# Substitutions in a helical minibinder against a Priestia DUF1232 protein

The binding site on this DUF1232 domain-containing protein from Priestia poses a problem of mixed chemistry. Its helices set lysines and arginines beside aromatic and aliphatic side chains, while an adjoining loop is rich in hydrophobic residues. A binder has to cover the nonpolar surface without burying charges that have no partner.

Target sequence: MGIGKRMLTRYMSKAIPFVKNKKRSASLLTGVIHKVKKRSFKQSKEELTWLINMFRDWIKGDYPNIPKRTLLTVAGTLLYVLSPIDLVPDFLFLIGVLDDFAVISFAMKQIEKDINQYKAWFQSQKRPLELPEDTISSTK

Starting 74-residue minibinder: MSLEELKRRARKARREYRREIRRIKRRLRRLKADGASKEEIERAKDELVYVEEKAMASDIHYDIFIEMAEEALQ

Folding the sequences together gives this model.
């Protein structure tokens, strides 16, 4: 089993409480947006931007119909991205782990059908793809 | 890095985040009591959200890495 799949699977498990509580999901997303704006994710910037926008639109209620497994995959990936940077090199050497691209790439492959459906919907909204503001509120 | 050192780092990080969160919460209470500007209060609230999510992410990352390290040493 690839290390990216093992990492993502564990983060998906930890993401369960977040997807059950949109207030916590909004807090998670706010933290991720802040970190992504401060740190370069060269190879994964566009992919992260899509995941961030999909999660935000789900939180806001604008895109509510996301399969549970896909929602956990997105939330788990964002949770992984929020990790403390100073830990990543040590953990990688300890367990032989891959760079951030491997985890994000595996997540995108796992949700390919659903992310493509979201992209089509997003394009119909006539909004540019960009990182959202640092703060997010749930609108229900 | 040994498993015990990884666990020690996890405990230290948790303590440091708890301390930082308490400091921000105390500052937020003081700002409200002193009638600080809405902008100052909102900045403190935003900082609290960010640090709380970092603290939680840190706990989760350490838990996962400790679990994986324990599996690798068996």
């Amino acid at each position: 089993m690839g290390i990216g799949k093992r990492m993502l699977t564990r983060y998906m498990s930890k993401a369960i409480p977040f997807v059950k509580n949109k207030k916590r999901s909004a807090s998670l997303l706010t933290g991720v947006i802040h970190k992504v704006k401060k740190r370069s994710f060269k190879q994964s910037k566009e992919e992260l931007t899509w995941l961030i926008n999909m999660f935000r639109d789900w939180i806001k209620g604008d895109y509510p119909n996301i399969p549970k497994r896909t929602l956990l995959t997105v939330a788990g990936t964002l949770l992984y991205v929020l990790s403390p940077i100073d830990l990543v090199p040590d953990f990688l050497f300890l367990i032989g782990v891959l760079d951030d691209f491997a985890v994000i790439s595996f997540a995108m492959k796992q949700i390919e059908k659903d992310i493509n459906q979201y992209k089509a919907w997003f394009q119909s909204q006539k909004r540019p793809l960009e990182l959202p503001e640092d703060t997010i509120s749930s609108t229900k | 890095m040994s498993l015990e050192e990884l666990k020690r780092r996890a405990r230290k990080a948790r303590r440091e985040y708890r301390r930082e969160i308490r400091r921000i919460k105390r500052r937020l209470r003081r700002l409200k009591a002193d009638g600080a500007s809405k902008e100052e209060i909102e900045r403190a609230k935003d900082e609290l959200v960010y640090v709380e999510e970092k603290a939680m992410a840190s706990d989760i990352h350490y838990d996962i890495f400790i679990e994986m390290a324990e599996e690798a040493l068996q």

All structures and binding effects here are computed with a model rather than measured. Each design is made from the current lead and compared with it, beginning with the starting sequence.

## E53->L and E67->I

On the binder's second helix, E53 rests against target S27 and E67 forms a salt bridge with target R10. Replacing them with leucine and isoleucine, respectively, is computed to be neutral, and the starting sequence remains the lead. The binder shifts, with L53 meeting target L82 and I67 only grazing target R6. New hydrophobic contact may offset the lost salt bridge, but the two effects are not separated.

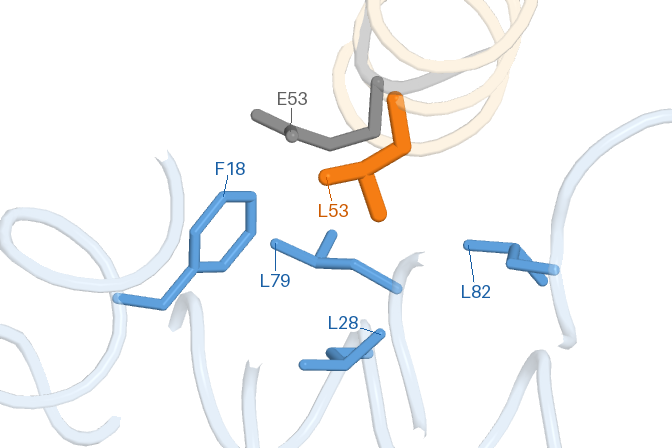
E53->L near target F18, L28, L79 and L82, with the old binder laid onto the new pose, the old side chain gray, the new one orange and target residues blue. These views use one predicted model apiece and draw its polar contacts as dashes; the discussion ignores those that don't recur across predictions.

## Y50->S and M56->Y

This design shortens binder Y50, which touches target H34, and puts a ring in place of M56, which lies against target F18 and R24. Predicted binding is essentially unchanged, and neither substitution is kept. S50 has no steady partner, and Y56 retains only F18. The H34 and R24 contacts appear dispensable in this pose.

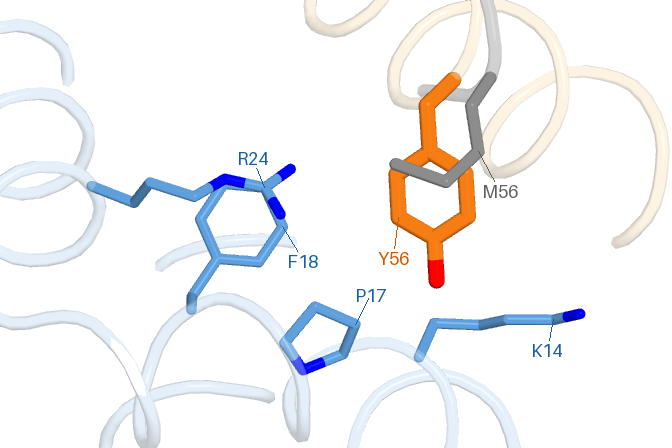
M56->Y beside target K14, P17, F18 and R24, with the old binder laid onto the new pose.

## E53->T

Binder E53, in contact with target S27, becomes a smaller, uncharged threonine. The result is a large predicted gain, and this design becomes the current lead.

T53 keeps S27 and adds target F18 and L28. Nearby, binder V49 reaches target K23 and binder Y50 meets target S27 and T30, although binder F65 leaves target M7 and F91. Threonine probably suits this partly nonpolar spot because it offers a methyl group, tolerates a polar neighbor and spares the cost of stripping water from a carboxylate.

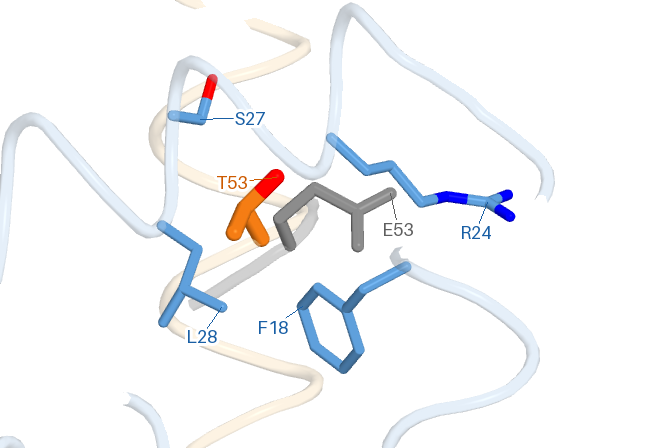
E53->T among target F18, R24, S27 and L28, with the old binder laid onto the new pose.

## A69->F

Near the end of the second helix, binder A69 touches F91 in the target's loop. Phenylalanine here is expected neither to help nor to hurt, so alanine stays. The ring finds the same partner, while binder F65 and M68 lose target V97. The extra bulk seems to bring no net improvement in packing.

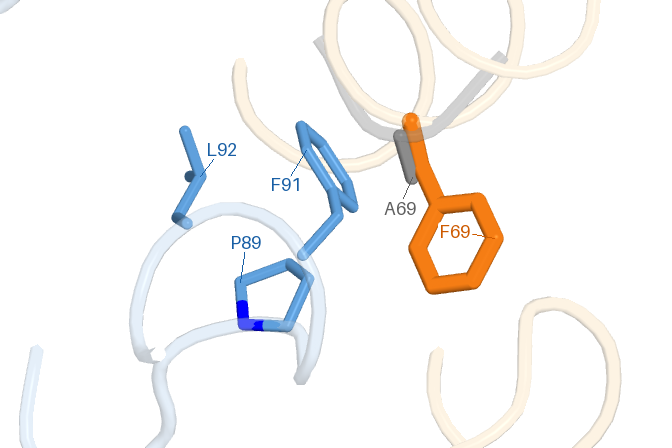
A69->F beside target P89, F91 and L92.

## I60->M

Binder I60 sits against target Y11, K14 and F18. Exchanging it for methionine is computed to be unfavorable, and the lead stands. M60 holds K14 and F18 but loses Y11, and binder F65 loses target V97. A longer, more flexible side chain may be harder to seat against this target helix.

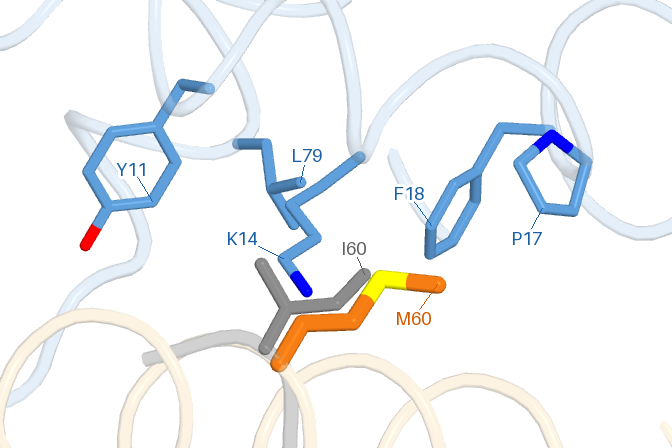
I60->M near target Y11, K14, P17, F18 and L79.

## A69->W

Tryptophan replaces binder A69, the neighbor of target F91. The computed effect is negligible, and the substitution is not retained. W69 reaches both F91 and target L94, but binder F65 and M68 leave target V97, and the salt bridge from binder E42 to target K23 disappears. These changes plausibly cancel.

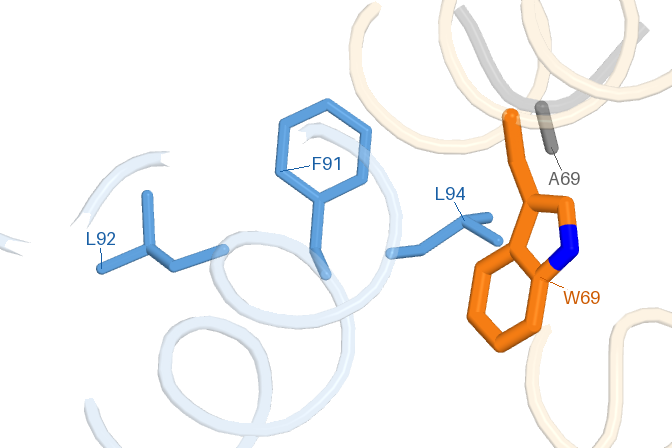
A69->W with target F91, L92 and L94.

## H61->Q and F65->H

Binder H61 hydrogen-bonds to target Y11 and also touches L79, L82, S83 and P84, while binder F65 lies against target V88, L92 and V97. Changing them to glutamine and histidine, respectively, gives a predicted loss, and both are dropped.

Q61 hydrogen-bonds to target S83 and touches Y11 and I85. H65 leaves the loop residues for target M7. A polar ring is probably a poor match for that hydrophobic patch, although either substitution could be responsible.

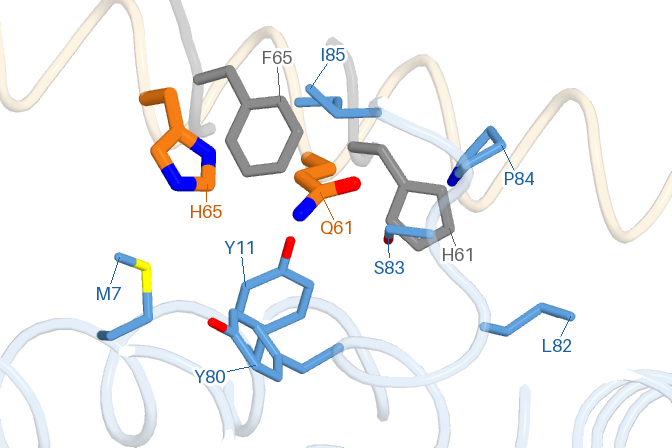
H61->Q and F65->H among target M7, Y11, S83, P84 and I85.

## L6->V and Y62->S

Two binder residues facing the target's loop are trimmed: L6, on the first helix against target P89, and Y62, against target L87. The pair is computed to make little difference and is not carried forward. V6 still reaches P89, whereas S62 only brushes L87. New backbone hydrogen bonding between binder M1 and target D90 may compensate, or the larger side chains may contribute little.

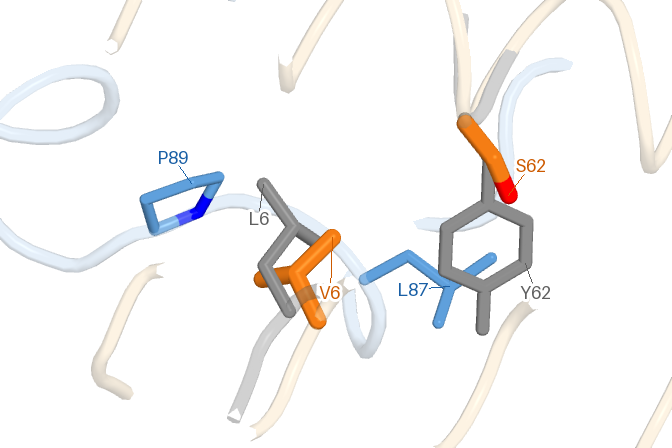
L6->V and Y62->S beside target L87 and P89.

## T53->F and M56->F

Phenylalanines replace binder T53, which contacts target F18, S27 and L28, and binder M56, which contacts target F18 and R24. Together they are expected to hurt, leaving the lead unchanged. F53 keeps the threonine's partners and adds target L82, but F56 loses R24 and binder Y50 loses target S27 and T30. The rings may hold the neighboring helical turn away from the target.

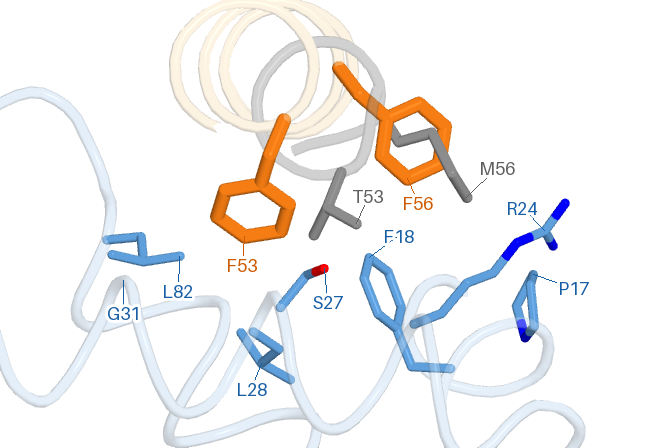
T53->F and M56->F near target F18, R24, S27, L28 and L82.

## T53->D and I60->M

Aspartate takes the place of binder T53 beside target F18, S27 and L28, and methionine replaces binder I60 beside target Y11, K14 and F18. The combination is computed to be unfavorable and is set aside.

The pose moves, D53 makes no steady contact, and M60 touches target Y11, K14 and L79. A carboxylate probably fits poorly next to F18 and L28. However, I60->M alone is already a predicted loss, so the aspartate's share is uncertain.

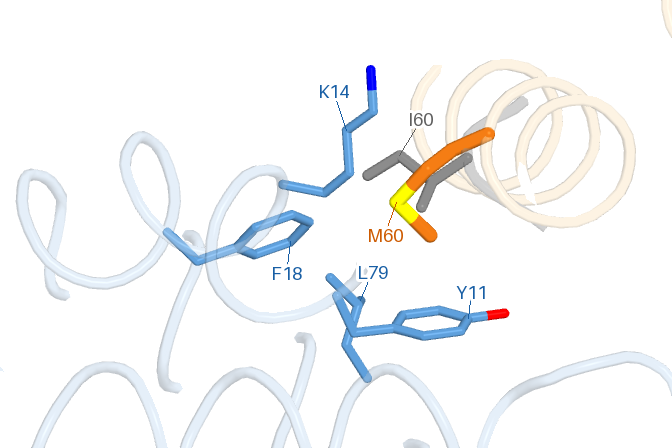
I60->M with target Y11, K14, F18 and L79.

## T53->I

Isoleucine preserves the branching of binder T53 but presents a larger, wholly nonpolar side chain to target F18, S27 and L28. A large predicted loss follows, and threonine stays.

In a shifted pose, I53 keeps F18 and L28 and trades S27 for target L82. Binder V49 loses target K23, and binder Y50 loses target S27 and T30. Branching alone is evidently insufficient, and threonine's compactness or its hydroxyl probably lets this stretch of helix settle.

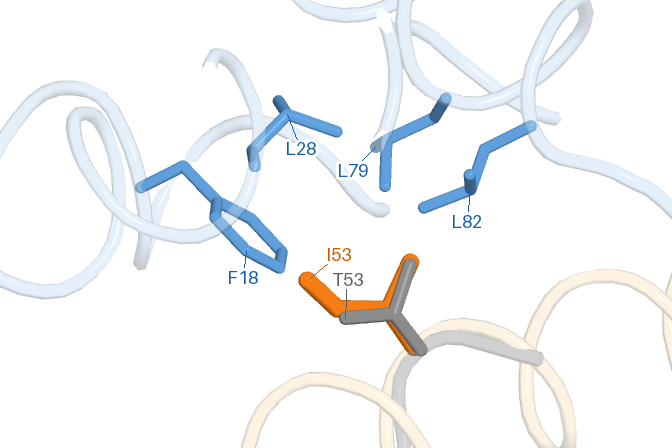
T53->I near target F18, L28, L79 and L82, with the old binder laid onto the new pose.

## T53->F

Phenylalanine is now the sole substitution, at binder T53 against target F18, S27 and L28. It is expected to hurt binding and is not kept. The binder moves, F53 touches target F18 and L82, and binder V49 and Y50 lose target K23 and S27, respectively. This is consistent with limited room, though size does not explain why isoleucine fares worse.

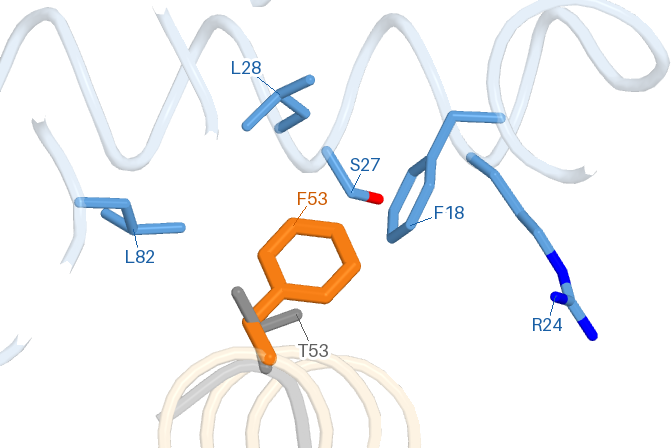
T53->F among target F18, R24, S27, L28 and L82, with the old binder laid onto the new pose.

## A69->L

Binder A69, next to target F91, is lengthened to leucine. No appreciable change is predicted, and the current lead holds. L69 makes only glancing contact with target F91 and I95. As with the aromatic variants, the position seems to accept bulk without burying it usefully.

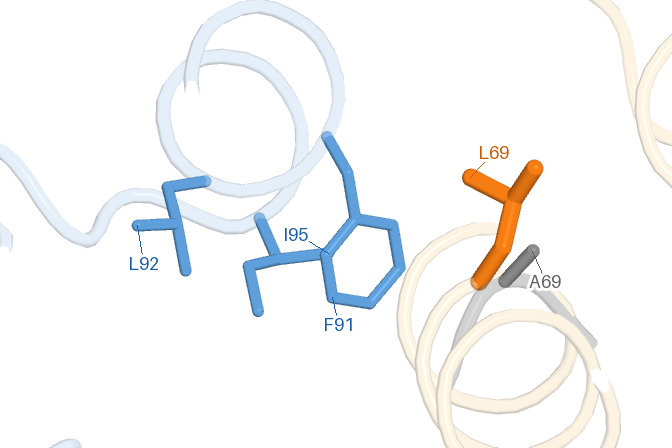
A69->L beside target F91, L92 and I95.

## I60->A and F65->I

Both substitutions shrink nonpolar side chains on the binder: I60 contacts target Y11, K14 and F18, and F65 contacts target V88, L92 and V97. The pair is computed to be favorable and joins T53 in the current lead.

A60 touches only K14, and I65 retains V88 and V97. Binder D63 gains a salt bridge with target K14, binder A57 meets target L82, and binder H61 hydrogen-bonds to the backbone of target P84 while losing its packing against Y11. Smaller side chains may let their neighbors engage, but neither substitution can be credited alone.

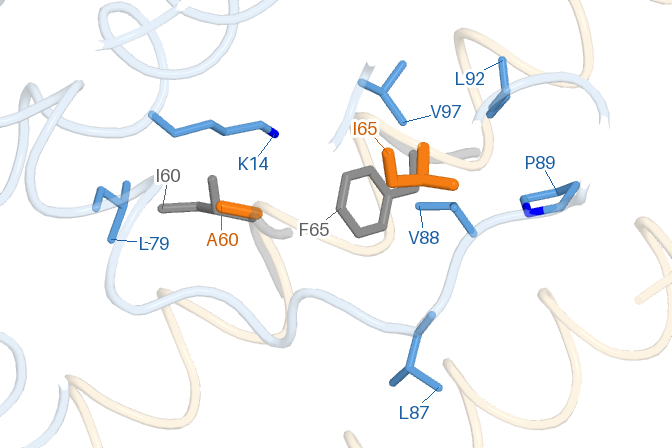
I60->A and F65->I with target K14, V88, P89, L92 and V97.

## V49->N and Y62->F

Binder V49, against target K23, becomes asparagine, and binder Y62, against target L87, loses its hydroxyl. The design is computed to be level with the current lead and is not adopted. N49 hydrogen-bonds to target R24, S27 and the K23 backbone, and F62 keeps L87. The new bonds may merely replace bonds to water.

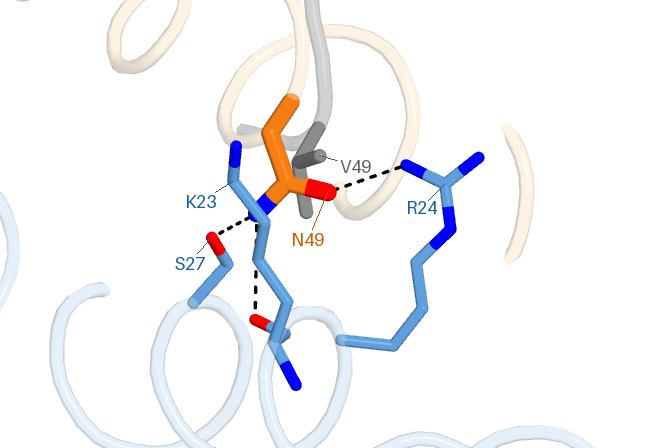
V49->N beside target K23, R24 and S27.

## V49->D

Aspartate puts a negative charge where binder V49 touches target K23. The expected effect is neutral, so valine remains. D49 forms salt bridges with target K23 and R24, and binder E52 also pairs with R24. The cost of desolvating these charges may balance their attraction.

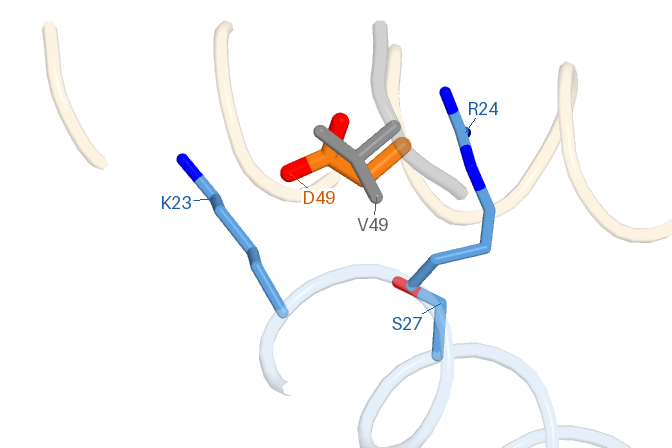
V49->D with target K23, R24 and S27.

## K54->M

Binder K54, which has no steady target contact, becomes methionine. The substitution is expected to help and is carried forward. M54 reaches target L82 as binder A57 loses it, binder Y50 regains target S27, and binder T53 adds target R24. Methionine probably suits the leucine because it offers a reach similar to lysine's without the charge.

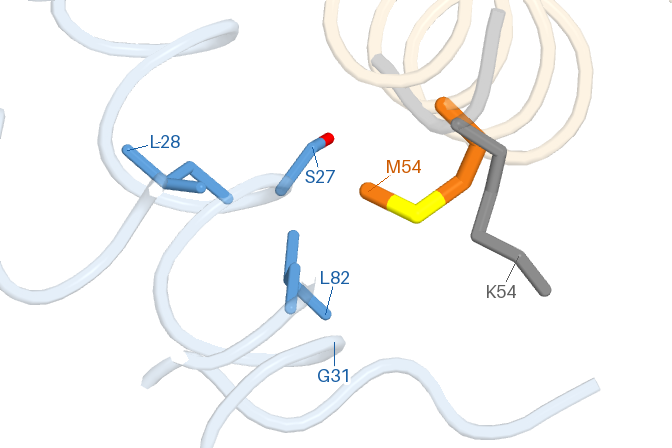
K54->M near target S27, L28, G31 and L82.

## The design with E53->T, K54->M, I60->A and F65->I

The best design overall combines these four substitutions. It shows a large predicted gain over the start, and its interface is modelled with confidence.

Final sequence: MSLEELKRRARKARREYRREIRRIKRRLRRLKADGASKEEIERAKDELVYVETMAMASDAHYDIIIEMAEEALQ

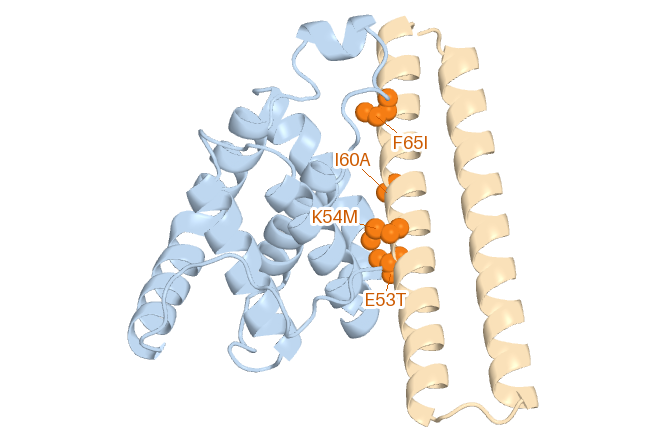
The final complex, with the target pale blue, the binder pale orange and side chains that differ from the start as orange spheres.

## What the predictions favor

The binder's second helix carries most of the modelled interface. The clearest preference is for small, uncharged threonine at position 53, against target F18, R24, S27 and L28, followed by methionine at 54 to reach target L82. Alanine at 60 and isoleucine at 65 are favored as a pair, facing target K14 and the loop around P89.

Around these positions, binder M56 covers target F18, binder H61 meets target S83 and P84, and binder I64 and M68 lie along the target helix bearing R10. Binder D63 pairs with target K14, and binder E67 and E71 with R10, although the individual value of these contacts is untested.

The predictions argue against bulky or acidic residues at binder position 53, methionine at 60, and the combination of glutamine at 61 with histidine at 65. Larger side chains at 69 and polar contacts at 49 bring no predicted gain. Overall, they favor uncharged side chains sized to fit the target's nonpolar patches.